# Reshaping a minibinder against a cupin domain

The surface covered by this binder was made mostly of a short helical stretch and the loops beside it. It offered exposed tryptophans, a pair of arginines and a run of acidic residues around a histidine. It belonged to a cupin type-2 domain-containing protein from Solirubrobacterales, and the binder was an 81-residue helical miniprotein.

Target sequence: MSAAMRVLHLDETPPVDTPWDGVPAWTPVRRLLDVGAFGVNVQTAAAVGDPLIEPHDETASGHEELYVVLRGSATVTAGDRTVDVRAGSLVFLPDPTVHRSATATAPDTAVLAVGAARGTAYAPPAWEERWARELGLP

Starting binder: NSEEAFQALTPEEKKLAMMLEFALDRDPAMADAVIAKYQEETGDVGGANETVVRALRIYLPENRPAVQERIQEAIDEVEAQ

Here is the predicted structure of the unmutated complex.
Amino acid sequence: MSAAMRVLHLDETPPVDTPWDGVPAWTPVRRLLDVGAFGVNVQTAAAVGDPLIEPHDETASGHEELYVVLRGSATVTAGDRTVDVRAGSLVFLPDPTVHRSATATAPDTAVLAVGAARGTAYAPPAWEERWARELGLP
Amino acid sequence: NSEEAFQALTPEEKKLAMMLEFALDRDPAMADAVIAKYQEETGDVGGANETVVRALRIYLPENRPAVQERIQEAIDEVEAQ
């Protein structure tokens, strides 16, 4: 990989399907580009009603998160708030303890998720390395 | 060694261990559902519980402290059954 610039074209990089119901297909951008300072991945939903962001929070990581809708549309829930989003929408979740989820409202919907904790050096979660190895990712 | 212990698992046990690690990082309620489903599919709750505890212990030292606490709580809960 070039030291000066690393390029990934999402339309040439098939998402990794997971064997677990309710977990969206995943493009491990952080690993593929070797990003070291923050978490960054793409999640994809094929059909209307498919999960785009699995129900969870970021309490264990302490991450604030930014979601950027790349294509399609979705309904995003965070705590007791629900909003409709579409390509070009940005959603920021400053509180890692807020439970979040999203469901696609258009086919072929994709979201970029970016996360890190303020003032703390980033470390990838333990499950990421294990998934990469067992699913055959670089 | 956690990697050696993981690689010694059967394919079914590896899947269980990977799902539990992911779930406890993100949503403990998901971990409860994974355990309950495994117990049901196995049909032998005692044997299933032994496997769950073994899988959870593999990951305990590998995870950040907040997840280690969740893993230990899950172990304690299963062992109390």

Every structure and outcome here was computed from a predicted interface, and none was measured. The binder's second helix lay across the target's W20, W127 and W131, with its first helix alongside the target's R130, R133 and E134. Each design added substitutions to the baseline, meaning the best binder so far, beginning with the starting sequence.

## E3D and E21D

The E3D/E21D variant was one to drop, predicted to bind much worse. The binder's E3, in helix 1, had formed salt bridges with the target's R130 and R133, while E21, in helix 2, paired with R130 and rested against A126 and W127. Aspartate keeps the charge but is a carbon shorter, so reach may have been the problem. The new complex could not be modelled reliably enough to check.

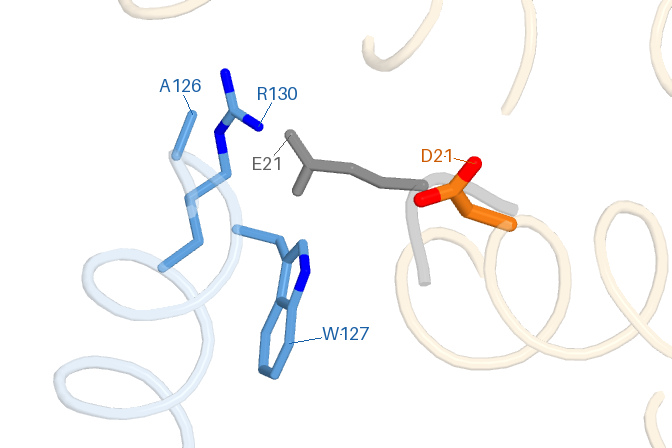
E21D beside the target's A126, W127 and R130, with the old side chain gray, the new one orange and target residues blue. The close-ups each come from a single predicted structure, whose polar contacts are dashed; only those that persist from model to model count as bonds in the text.

## F22M and N63L

The computed verdict on F22M with N63L was sharply reduced binding. The binder's F22 had nestled among the target's V23, E54, W127 and W131, whereas loop residue N63 only grazed A126. No trustworthy binding arrangement emerged. Trading a flat ring for flexible methionine among tryptophans seemed the likelier cause, though the substitutions were not separated.

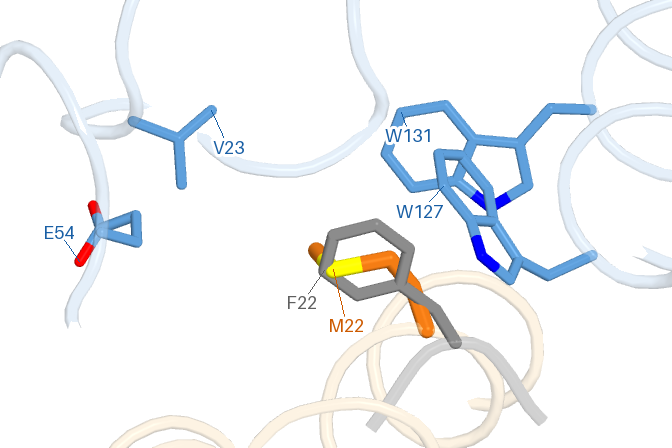
F22M with the target's V23, E54, W127 and W131.

## D25N, E62Q and R64M

Per the model, D25N, E62Q and R64M together probably impaired recognition of the target. The binder's N25 stayed against the target's W127, and Q62, in helix 4, gained a hydrogen bond to R130. In the following loop, M64 lost the arginine's contact with target S61 and its hydrogen bond to the A123 backbone. The binder's E3 and Y59 also lost their polar links to R130, which may have outweighed a new salt bridge from binder R70 to target D57.

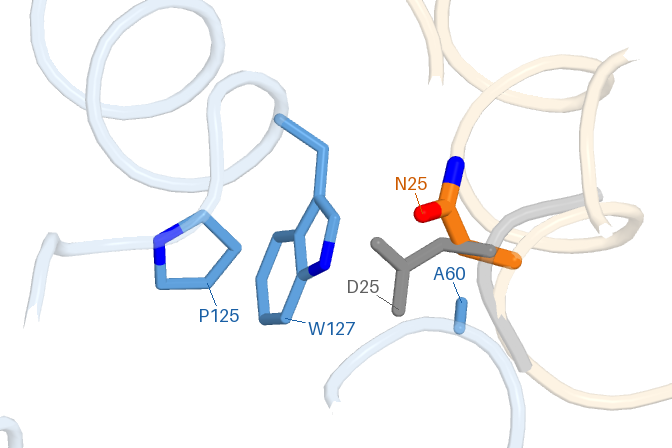
D25N with the target's A60, P125 and W127.

## K15Y, E21Q and E62I

It would seem that K15Y, E21Q and E62I left predicted affinity lower. The binder's Y15 met the target's P19 as lysine had, and I62 stayed peripheral. Q21 still touched target W127 but lost A126 and the salt bridge to R130. Glutamine is about the size of glutamate, so this hinted that charge mattered at position 21.

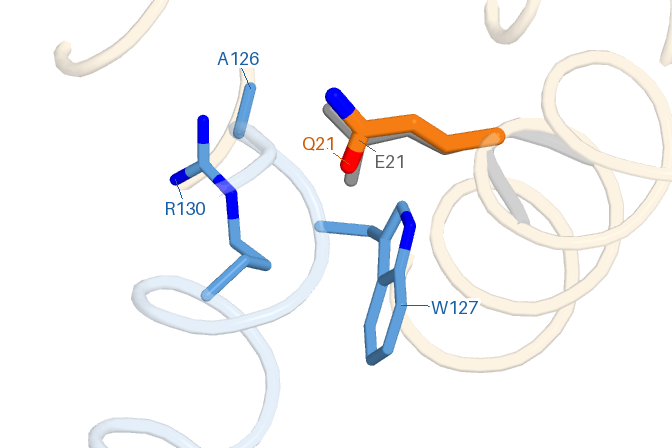
E21Q with the target's A126, W127 and R130.

## K15W, M18N and R64F

For the binder in complex with the target, K15W, M18N and R64F amounted to a large reduction in predicted affinity. The binder's M18 had filled a space bordered by the target's W20, R130, W131 and E134, a poor setting for short, polar asparagine. Bulky rings also arrived at position 15, near target P19, and at 64. Without a dependable model of the complex, the blame could not be divided.

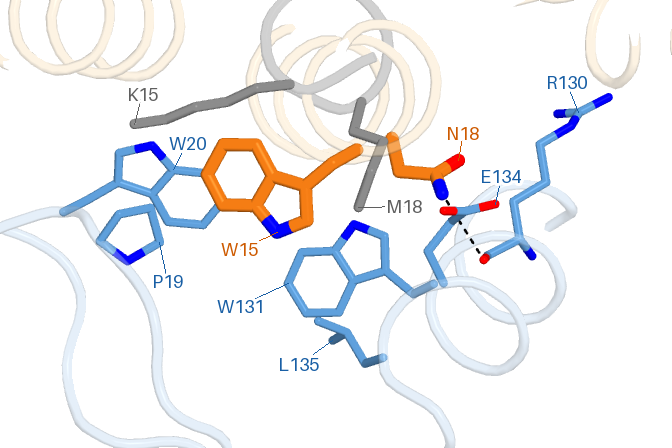
M18N and K15W with target residues including P19, W20, R130 and W131.

## M18V and R26K

The M18V/R26K variant was a drop, expected to bind the target worse. The binder's V18 reached only W131 among methionine's former neighbours. At the end of helix 2, K26 kept the salt bridges to the target's E54 and E58 but lost arginine's hydrogen bond to H56. Both replacements preserved the general chemistry, suggesting that length and shape counted too.

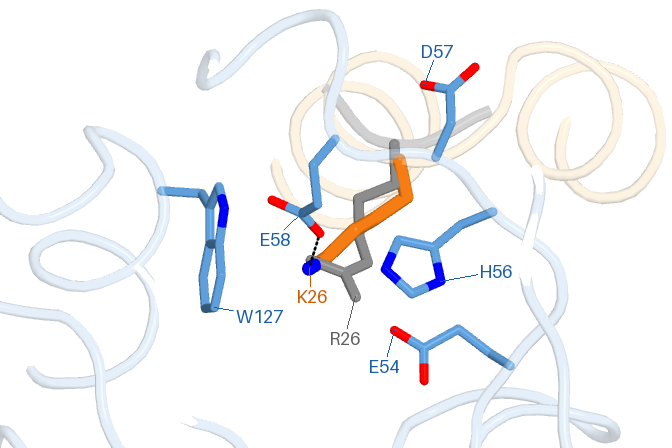
R26K with the target's E54, H56, D57, E58 and W127.

## M19K and D25P

The verdict on M19K with D25P was reduced binding in the prediction. The binder's K19 still lay against the target's W20, but P25 left W127 and only brushed D57 and A60. Proline lacks the backbone NH that a helix relies on and may have distorted helix 2. In keeping with that, the binder's nearby E21 lost contact with target A126.

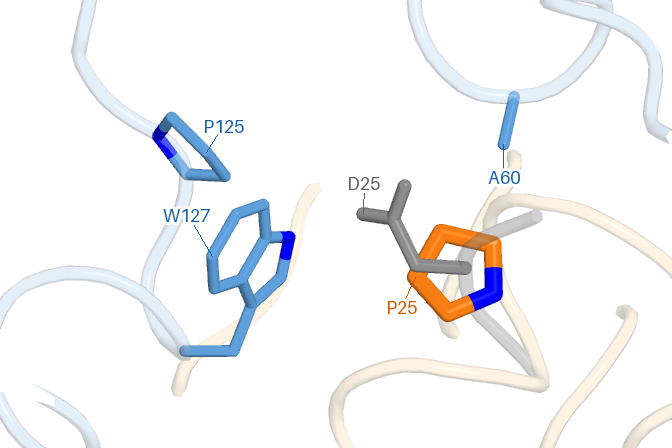
D25P with the target's A60, P125 and W127.

## F22L and R64Q

Per the model, F22L with R64Q probably weakened recognition of the target. The binder's L22 retained the target's W127 and W131 but no longer reached V23 or E54. Q64 hydrogen-bonded to the target backbone at A60 instead of A123. As with methionine earlier, a nonpolar side chain may have been an incomplete substitute for the broad ring at 22.

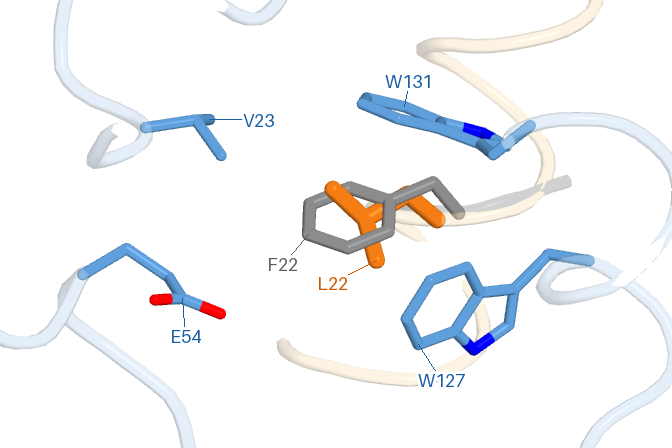
F22L with the target's V23, E54, W127 and W131.

## E21K, D27F and Y59M

It would seem that E21K, D27F and Y59M left modelled affinity far lower. The binder's E21 and Y59 had both engaged the target's R130, and loop residue D27 had leaned on H56. The new binder could not be placed with any confidence. A positive lysine facing R130 was a plausible source of repulsion, although the other substitutions may have contributed.

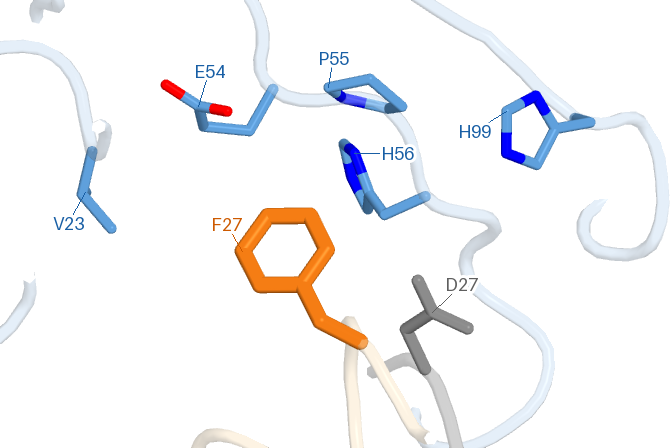
D27F with the target's V23, E54, P55, H56 and H99.

## M18R, R26S and R70Q

For this complex, M18R, R26S and R70Q made a strongly affinity-reducing change in the model. No reliable structure resulted, so the explanation rested on the old contacts. Arginine at binder position 18 would put positive charge beside the target's R130, and serine at 26 could not pair with E54 and E58 as arginine had. The binder's R70, in helix 5, had made only glancing contact.

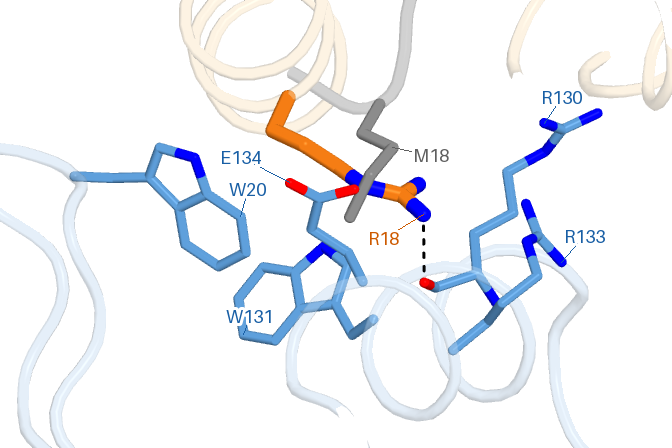
M18R with the target's W20, R130, W131, R133 and E134.

## E3M and R26A

The E3M/R26A variant was a drop, with much worse predicted binding. It removed the binder's charged partners for the target's R130 and R133 at one end of the site and for E54 and E58 at the other. The complex was too uncertain to interpret, but losing those attractions together could account for the result.

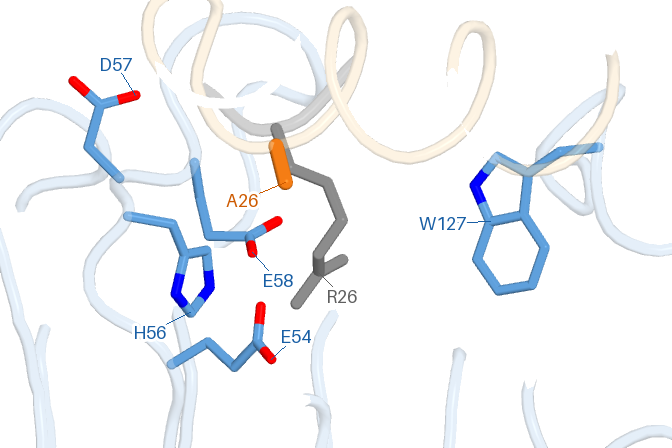
R26A with the target's E54, H56, D57, E58 and W127.

## E12D, R64S and E73A

The verdict on E12D, R64S and E73A was improved predicted binding, and this design became the baseline. Binder positions 12 and 73, in helices 2 and 5, had no lasting contact with the target before or after. S64 gave up the arginine's contacts with target S61 and A123. These changes in contact did not explain the gain, but they suggested that R64's hydrogen bond was dispensable.

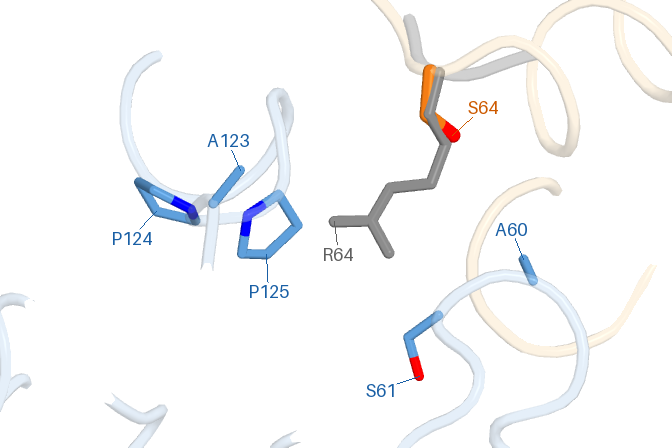
R64S with the target's A60, S61, A123, P124 and P125.

## M19S, D27Q and A66V

Per the model, M19S, D27Q and A66V probably impaired recognition, so the baseline stood. The binder's S19 still touched the target's W20, and V66 still touched A60, though serine offers a tryptophan little nonpolar surface. In this baseline, D27 had rested on target H56 and hydrogen-bonded to H99. Q27 lost both and moved to P55, suggesting that the short acid better suited those histidines.

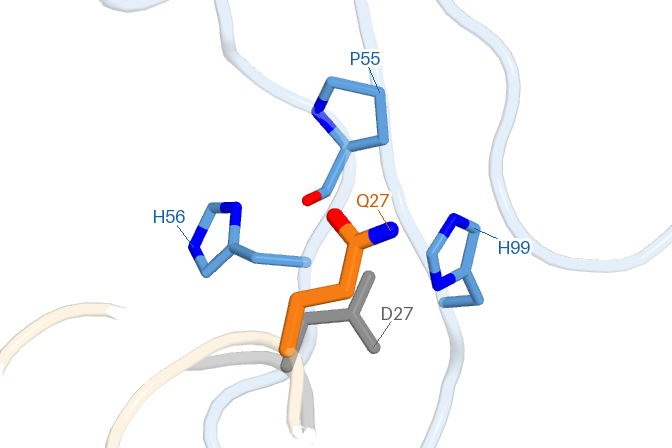
D27Q with the target's P55, H56 and H99.

## Y59I and E62V

It would seem that Y59I with E62V left predicted affinity much higher, and both substitutions were carried forward. In the baseline, the binder's Y59 had pressed against the target's R130 and E62 had formed a salt bridge with it. Their smaller, nonpolar replacements in helix 4 only skimmed that arginine. Meanwhile, the binder's E21 added close packing to its salt bridge with R130, and K14 gained a salt bridge to target E134. Less crowding around R130 may have let helix 2 settle better, though neither substitution could be credited alone.

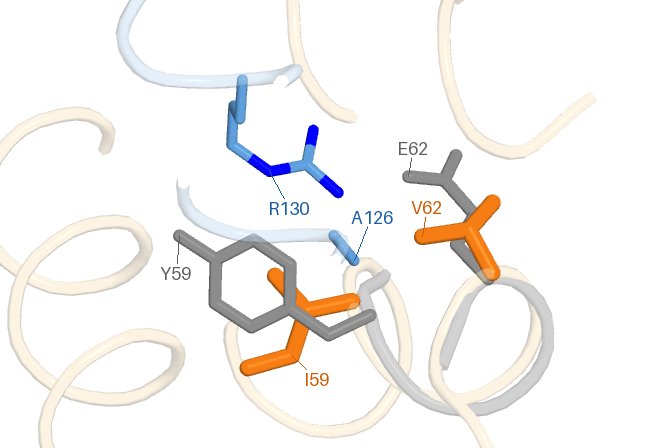
E62V and Y59I with the target's A126 and R130.

## M18Y and E21I

For the bound complex, M18Y with E21I was predicted to reduce affinity greatly. The model gave no credible placement for the binder. Its rigid Y18 may not have fitted where flexible methionine lay between the target's W20 and W131, and I21 could not form a salt bridge with R130.

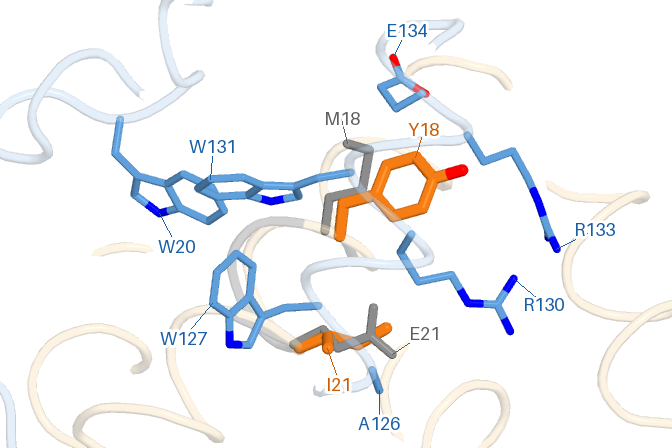
M18Y and E21I with target residues including W20, W127, R130 and W131.

## D25E, R26V and D27I

The D25E/R26V/D27I variant was a drop, computed to bind worse than the baseline. The binder's E25 stayed on the target's W127, and I27 shifted from H56 to E54. V26 touched H56 and W127 but lost the salt bridges to E54 and E58, along with the hydrogen bonds to H56 and the D57 backbone. Nonpolar contact apparently could not replace that polar network.

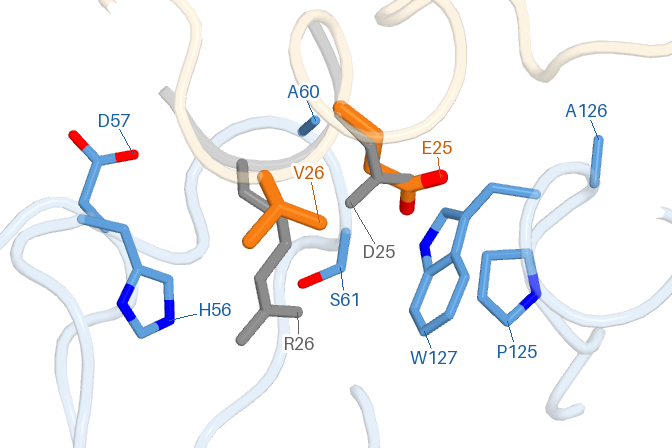
R26V and D25E with target residues including H56, D57, A60 and W127.

## What this target wants from a binder

The best design combined E12D, Y59I, E62V, R64S and E73A. It was predicted to bind far better than the start, with a confidently modelled interface.

Final binder: NSEEAFQALTPDEKKLAMMLEFALDRDPAMADAVIAKYQEETGDVGGANETVVRALRIILPVNSPAVQERIQAAIDEVEAQ

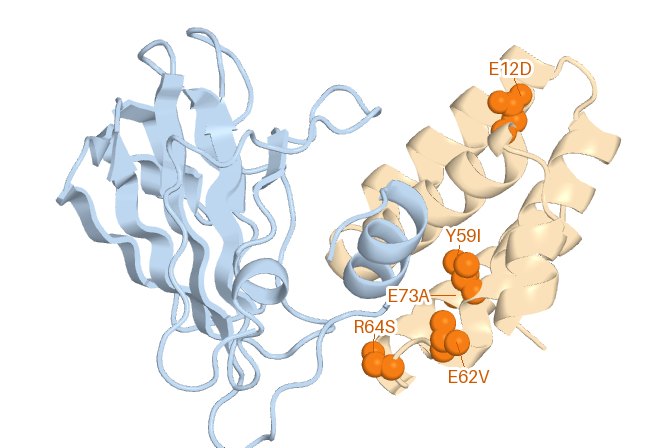
The final complex, with the target pale blue, the binder pale orange and side chains that differ from the start as orange spheres.

Because every substitution was tested in combination, preferences at single positions remain inferences. The predictions favored a nonpolar core on binder helix 2: flexible methionine at 18 between the target's W20 and W131, another at 19 against W20, and phenylalanine at 22 against V23, W127 and W131.

Around that core, they favored long side chains of complementary charge. The binder's E21 and E3 served the target's R130, with E3 also reaching R133, while R26 engaged E54, E58 and H56. Aspartates at binder positions 25 and 27 sat against the target's W127 and H56. At the edge, the predictions favored compact residues at 59, 62 and 64, even at the cost of direct contacts.

The changes to avoid, on this computed evidence, were shortening or neutralizing the binder's E3 and E21, placing positive charge at 18 or 21, putting proline at 25, and replacing M18, F22 or R26, even with close chemical relatives.